The target is a bacterial response regulatory domain-containing protein, possibly represented here by just one of its domains.

Target sequence: MSDTSSIRILTVDDHKMFREGLAMVLATQPDMDLVAQATNGREAIQQFRQHRPDITLMDLQMPEMNGLQAMVAIRKEFPDAKIIILTTYESDVGDALKLGARAYLLKTQLDKELLGTIRAVQAGPGS

Starting minibinder sequence: SREEIFERLARLMRESGFDDEAVEILLIFAKIIFRESGAGEDDKSFEAIIEAVRKLIERYRRQ

This is the structural model for those sequences.
Amino acid sequence: MSDTSSIRILTVDDHKMFREGLAMVLATQPDMDLVAQATNGREAIQQFRQHRPDITLMDLQMPEMNGLQAMVAIRKEFPDAKIIILTTYESDVGDALKLGARAYLLKTQLDKELLGTIRAVQAGPGS
Amino acid sequence: SREEIFERLARLMRESGFDDEAVEILLIFAKIIFRESGAGEDDKSFEAIIEAVRKLIERYRRQ
Repeated sequence: MSDTSSIRILTVDDHKMFREGLAMVLATQPDMDLVAQATNGREAIQQFRQHRPDITLMDLQMPEMNGLQAMVAIRKEFPDAKIIILTTYESDVGDALKLGARAYLLKTQLDKELLGTIRAVQAGPGS
Repeated sequence: SREEIFERLARLMRESGFDDEAVEILLIFAKIIFRESGAGEDDKSFEAIIEAVRKLIERYRRQ
């Protein structure tokens, strides 16, 4: 029925294969639009400013500026930014939530949770 | 079968030089795509997954 806006998504990961895999998945979803990709935290900040995405999928383990630093910088400028942290290791989770991530996902469990988490974060707290 | 396709994809990825962690990550994405295509789209879904993975491998090898 209605012409609904796509969820505009920025992905940030220094690993090319992971970025390409995310792009493949998002391309199959009619309610999602990959509007930009970034390969490091500094580029993530630039792409966020330019595209103003609804959701940012942020890898934690990146050289130079890691994902937590990038998230803090983005949220300082854009307090309402909705950032989902992607991580390989469980030990990183606590800091991400304390610093304002809306969700975290283990990269090994994305097959079950990625798309639902994007949609839940986009919908926000609601009842 | 679905299991056979994912095993074939994993073999293709390893033969292209991806380590076990990279293969595991890429299979997660292939499984997401397959799950979303549902039960009634078997032929097109499988071909699309294989083609997407082949293109991804080709791009990676060019780097």

All structures and mutational effects described here came from computation, and none was measured by experiment.

The first trial combined F18Y, I33L and L56F in the binder and was predicted to be harmless, with little change from the starting design. Y18 kept the loop's contact with target M17. In helix 2, L33 still touched target M24 but no longer V25, while in helix 3, F56 exchanged target M17 for G21 and stayed against E20 and M24. These conservative changes seemed mainly to redistribute the packing. The starting design remained the parent sequence, the best so far and the basis for the next trial.

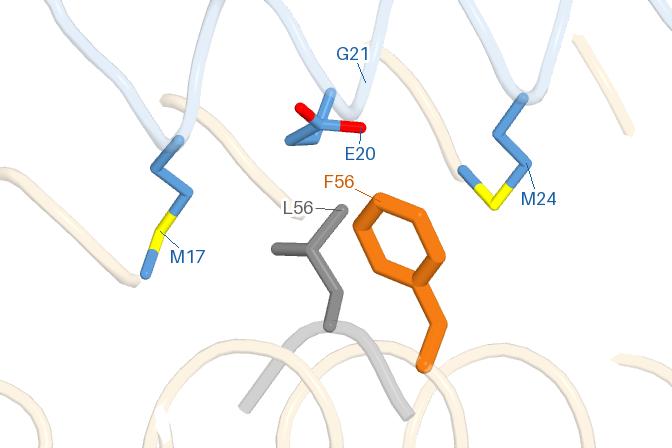
Binder mutation L56F near target M17, E20, G21 and M24, with the old side chain in gray, the new one in orange and target residues in blue. In every panel, a dashed line is a polar contact in that particular model; only those that persist from model to model count as bonds in the text.

The second trial, L26T, F29I and K31R in helix 2, was computed to be about neutral. Binder F29 had lain across target F18, G21, L22 and V25, whereas the smaller isoleucine reached only G21 and V25. T26 merely grazed target M17, which leucine had rested against. Meanwhile, R31 met target D111, where lysine had made no lasting contact, and binder R59 picked up target M24. Gains may have offset losses, and the parent sequence was kept.

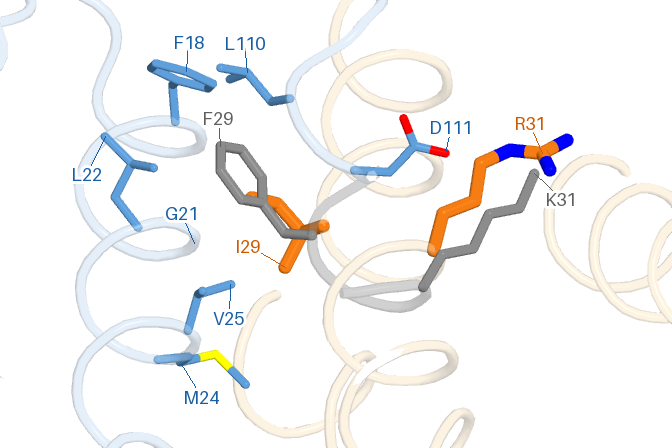
Binder mutations F29I and K31R, with target F18, G21, L22, M24, V25, L110 and D111.

I33K, R35N and Y60Q, tested together in the third trial, were predicted to be harmful. The binder could no longer be placed reliably on the target. In the parent sequence, I33 had touched target M24 and V25, R35 had hydrogen-bonded to the backbone of target D111, and Y60 had leaned on target M17. A charge beside nonpolar residues, a shorter hydrogen-bond donor and the loss of a ring were all plausible costs, but they could not be separated.

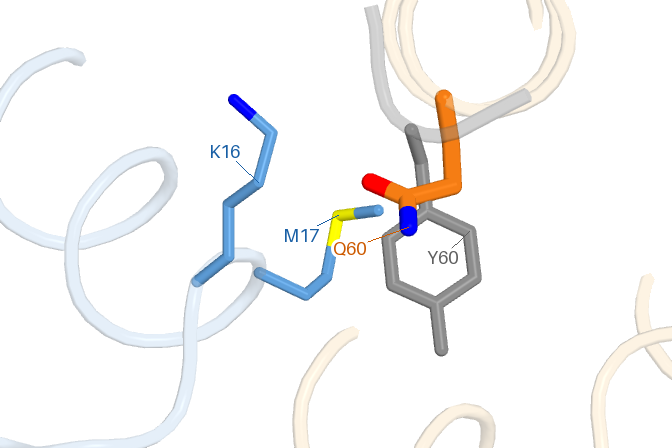
Binder mutation Y60Q beside target K16 and M17.

In the fourth trial, I28F alone was computed to be favorable. Isoleucine at this helix 2 position had touched target L110, and the phenyl ring extended that contact to D111. Binder A22 also settled against target M17, although L56 lost M17 and Q63 lost its packing against target K16. The ring's broader reach may explain the gain in this setting. The variant became the parent sequence.

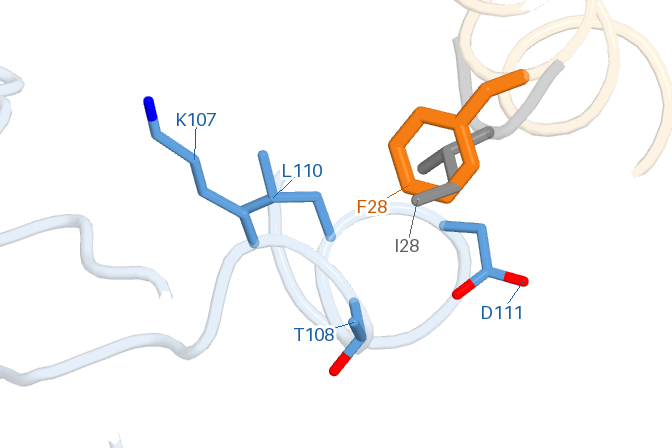
Binder mutation I28F, with target K107, T108, L110 and D111.

The fifth trial introduced A22D, F29A and E36I, a set predicted to be very harmful. No dependable binding geometry emerged. Alanine removed the ring that had spanned target F18, G21, L22, V25 and L110, and aspartate put a charge where A22 had met target M17. Isoleucine replaced a glutamate that had touched target L115 and formed a salt bridge with R119. Losing so much nonpolar surface at position 29 was a likely cost, though its share was unknown.

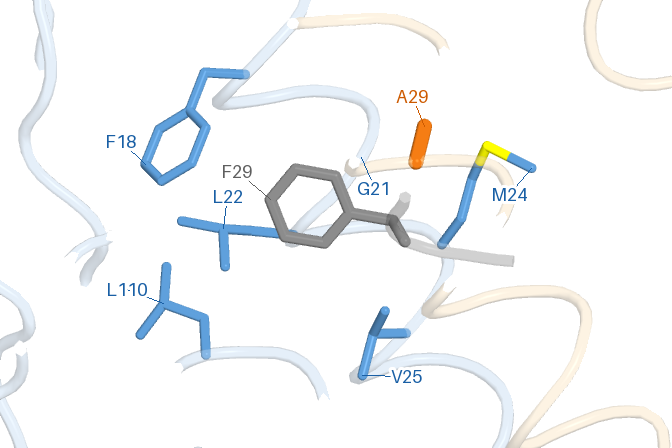
Binder mutation F29A among target F18, G21, L22, M24, V25 and L110.

L26R, F28L and R35N made up the sixth trial and were computed to be strongly unfavorable, leaving the binder's position uncertain. Arginine brought a charge to the contact with target M17, and leucine removed the ring from target L110 and D111. Asparagine could not reproduce the salt bridge that R35 made with D111 in this parent sequence. R35N had now appeared in two unfavorable combinations, which suggested a role for the arginine without establishing one.

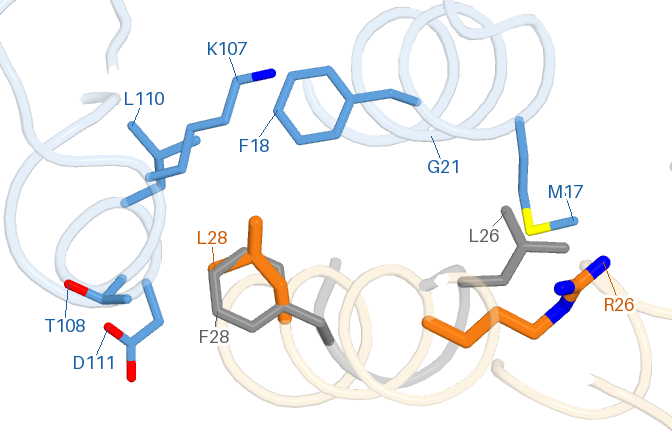
Binder mutations F28L and L26R, with target M17, F18, G21, K107, T108, L110 and D111.

The seventh trial tested F29W, which was predicted to be very harmful by itself. The modelled complex became too uncertain for new contacts to be read. Phenylalanine had fitted over target G21, whose lack of a side chain leaves room on the helix surface, amid F18, L22, V25 and L110. The larger indole probably did not fit that space, so aromatic character alone was not enough.

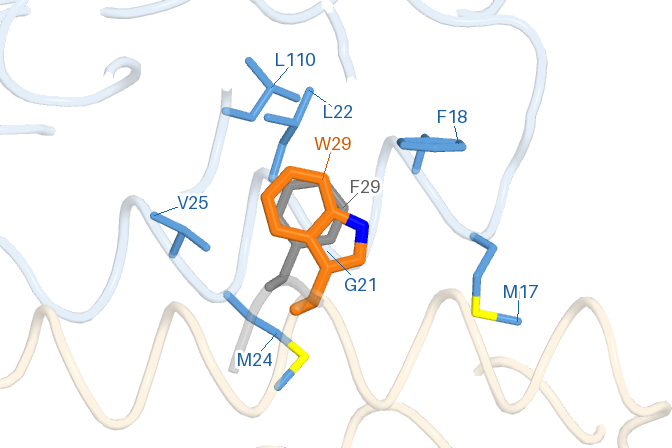
Binder mutation F29W, with target M17, F18, G21, L22, M24, V25 and L110.

For E36L, in the eighth trial, the computed effect was unfavorable. Binder E36 had lain against target L115 while pairing with R119, and the leucine variant had no well-defined docking arrangement. Leucine gave up the salt bridge, yet it might have been expected to suit a nonpolar neighbor such as L115. The contacts did not reveal whether charge or shape was responsible.

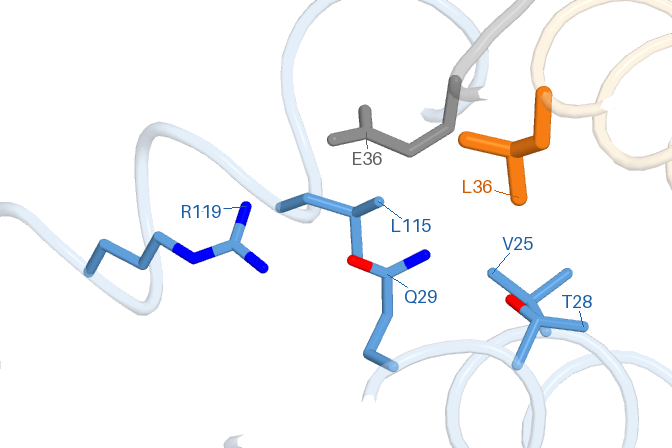
Binder mutation E36L near target V25, T28, Q29, L115 and R119.

The ninth trial, F29M, was computed to be strongly unfavorable. Once again, the binder had no trustworthy placement. Methionine is hydrophobic, but its narrow, flexible chain may have been a poor substitute for a flat ring over target G21 and its neighbors. Since isoleucine had been tolerated here alongside other mutations, the site seemed sensitive to shape without strictly requiring a ring.

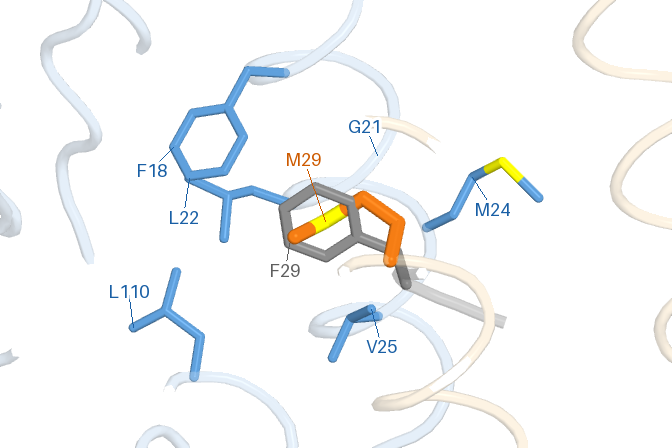
Binder mutation F29M, with target F18, G21, L22, M24, V25 and L110.

Q63E, at the binder's C-terminus, was predicted to be harmless in the tenth trial. A hydrogen bond to target K16 became a salt bridge, while binder L56 lost contact with target M24. Charge pairs at an exposed, mobile chain end often add little because water competes for both partners, which may explain the lack of a gain. The mutation was not carried forward.

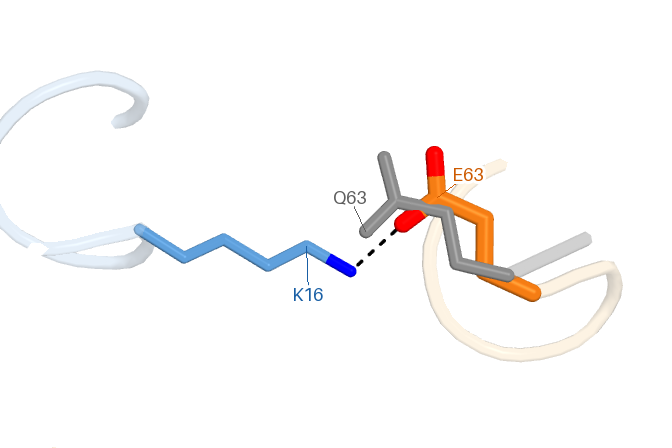
Binder mutation Q63E beside target K16, with the old binder superimposed on the new pose.

The eleventh trial joined F29I, I33Q and E36L, and the combination was computed to be strongly unfavorable. The predicted complex was unreliable. All three sites lay along one face of helix 2, where F29 had covered target G21 and its surroundings, I33 had met target M24, V25 and T28, and E36 had reached L115 and R119. E36L had already been unfavorable alone, and a smaller residue at 29 and a polar one at 33 may have added to the cost.

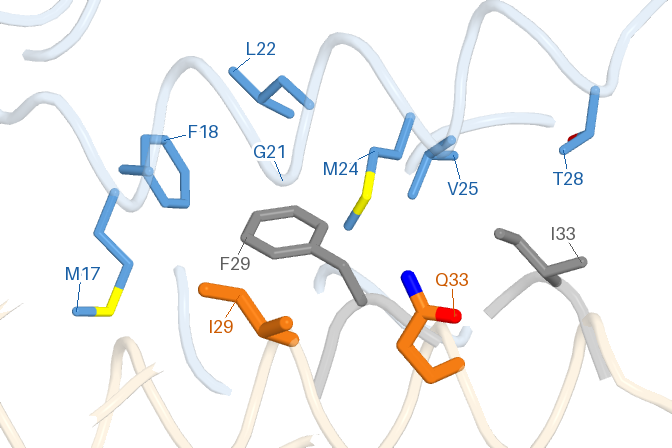
Binder mutations F29I and I33Q, with target M17, F18, G21, L22, M24, V25 and T28.

In the twelfth trial, A22Q was computed to make essentially no difference. Glutamine touched target M17 as alanine had and found no new partner. The position apparently had room for a longer, uncharged side chain but drew no benefit from it, so the parent sequence kept alanine.

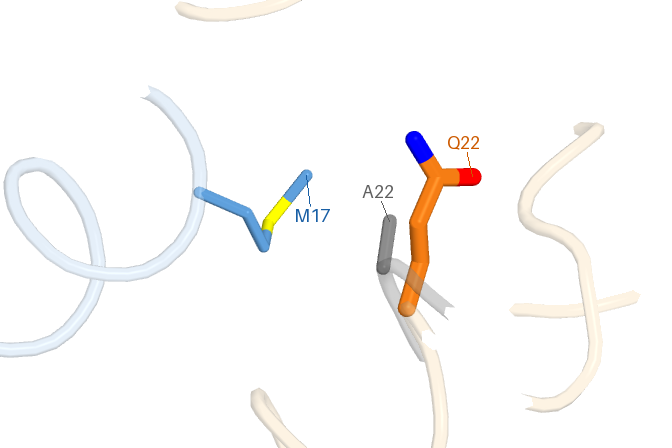
Binder mutation A22Q next to target M17.

A52F, the thirteenth trial, was predicted to be very helpful. Alanine on helix 3 had reached only target M24, whereas phenylalanine spread across E20, A23 and M24. Binder L56 gave up its own contact with M24. The ring probably covered surface that a methyl group had left open, and methionine is a good partner for aromatic side chains. This variant, carrying both I28F and A52F, became the parent sequence.

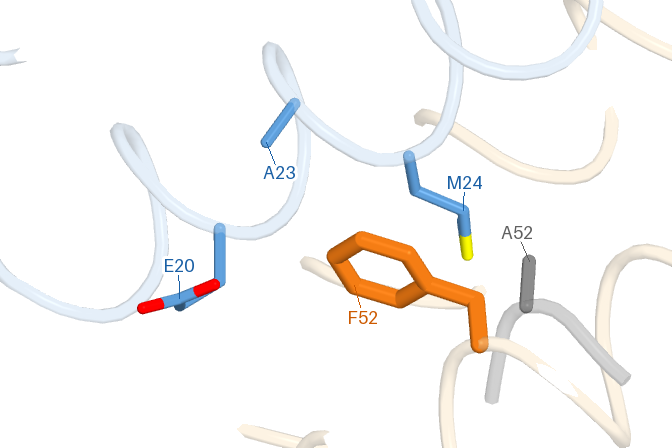
Binder mutation A52F against target E20, A23 and M24, with the old binder superimposed on the new pose.

The fourteenth trial combined E21L, R35K and F52I and was predicted to be very harmful. The binder's location on the target was no longer clear. E21 had only brushed target H15, but R35 had formed a salt bridge with target D111, and F52 had covered E20, A23 and M24. Lysine kept the charge without arginine's hydrogen-bonding geometry, and isoleucine lacked the ring's breadth. Given the preceding trial, F52I was a reasonable suspect, although it was not tested alone.

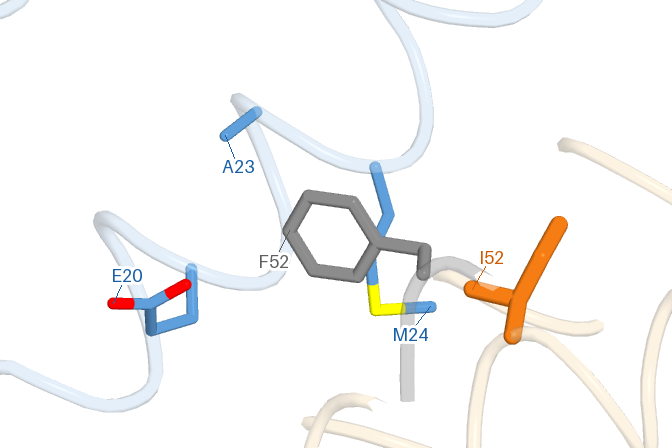
Binder mutation F52I, with target E20, A23 and M24.

In the fifteenth trial, I33M was computed to be strongly unfavorable. Isoleucine had nestled against target M24, V25 and T28, while methionine only skimmed V25 and T28. Other contacts shifted too: binder F29 lost target L110, E36 lost its salt bridge to R119, and F52 lost A23, despite new contacts for binder F28 and L56. A compact, branched side chain may have seated the helix better, consistent with the earlier tolerance of leucine in combination.

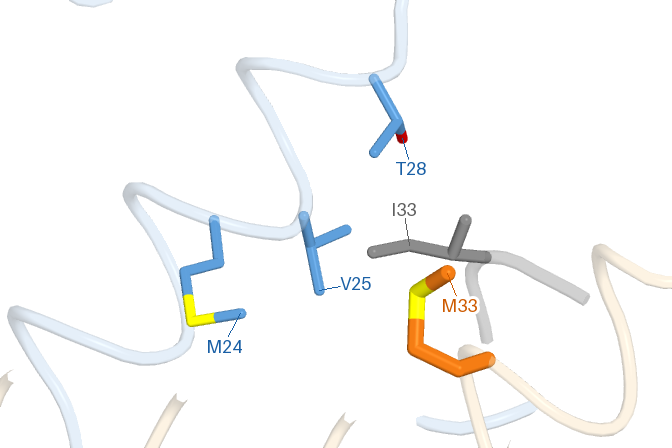
Binder mutation I33M near target M24, V25 and T28.

The sixteenth trial, L26Q, was predicted to be harmful. Glutamine retained the contact with target M17 and added a hydrogen bond to its backbone. Binder R35 also gained a hydrogen bond to the backbone of target D111, but E36 lost its salt bridge to target R119. The new bonds may not have repaid the cost of taking a polar amide out of water and placing it against methionine.

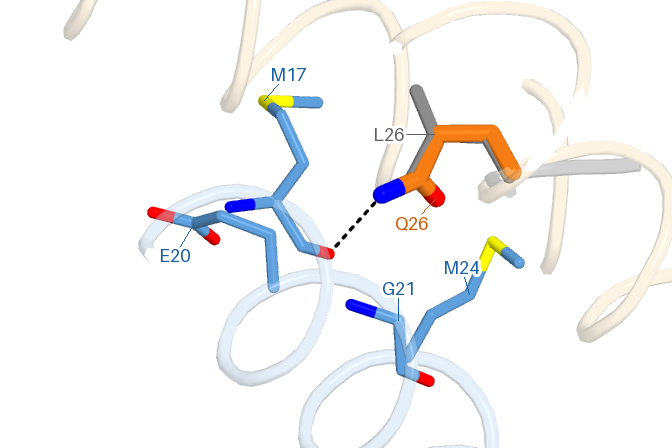
Binder mutation L26Q, with target M17, E20, G21 and M24.

L26I, F28I and E36I were made together in the seventeenth trial and were computed to be favorable. I26 kept a nonpolar contact with target M17. I28, a return to the starting residue, touched target K107 and L110, and I36 stayed against L115 without the salt bridge to R119. Binder E21 and I25 gained target H15 and K31 gained D111, while F29 lost L110 and I33 lost M24 and V25. This suggested a small reseating of helix 2 that could not be credited to any one mutation. Neither the ring at 28 nor the salt bridge at 36 was indispensable in this setting, and all three mutations were kept.

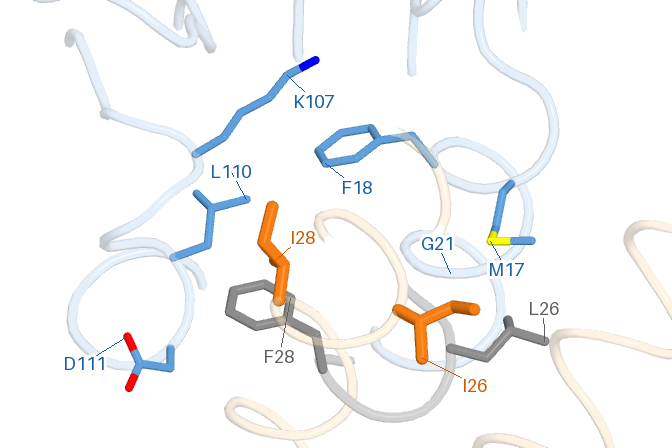
Binder mutations F28I and L26I, with target M17, F18, G21, K107, L110 and D111.

That variant was the best overall. It differed from the start by L26I, E36I and A52F, was computed to be far more favorable, and had a confidently modelled interface.

Final minibinder sequence: SREEIFERLARLMRESGFDDEAVEIILIFAKIIFRISGAGEDDKSFEAIIEFVRKLIERYRRQ

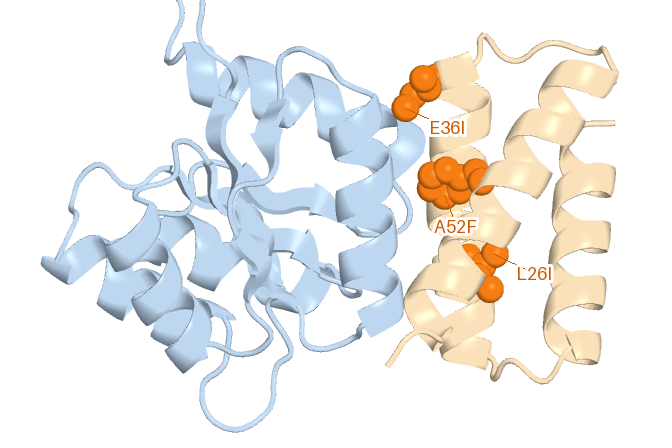
The whole final complex, with the target in pale blue, the binder in pale orange and side chains that differ from the start as orange spheres.

The predictions favored a binder that covered the target's nonpolar surface from M17 to V25, together with L110 and L115, using closely fitting side chains. Phenylalanine was preferred at binder position 29, over target G21 and beside F18, L22 and V25, and tryptophan and methionine were substitutions to avoid. Another phenylalanine at position 52, against target M24, gave the largest gain. Aliphatic residues suited position 26 against target M17 and position 28 against L110, where a ring had also helped. Isoleucine at 36 suited L115 within the final combination, although leucine alone had been harmful. Around these sites, binder F18, I25, L56 and Y60 enclosed target M17, and I32 lay against V25 and L110. At position 33 the predictions favored isoleucine over methionine, even though it had no steady target contact in the final model.

Polar contacts bordered this surface, with binder R35 hydrogen-bonded to the backbone of target D111 and R59 paired with target E20, though neither was tested alone. Glutamine at 22 and a terminal salt bridge to target K16 brought no predicted gain. Overall, the predictions favored preserving the fit at 29 and a broad ring at 52, while avoiding flexible replacements in the central packing and the exchange of leucine at 26 for a hydrogen-bonding amide.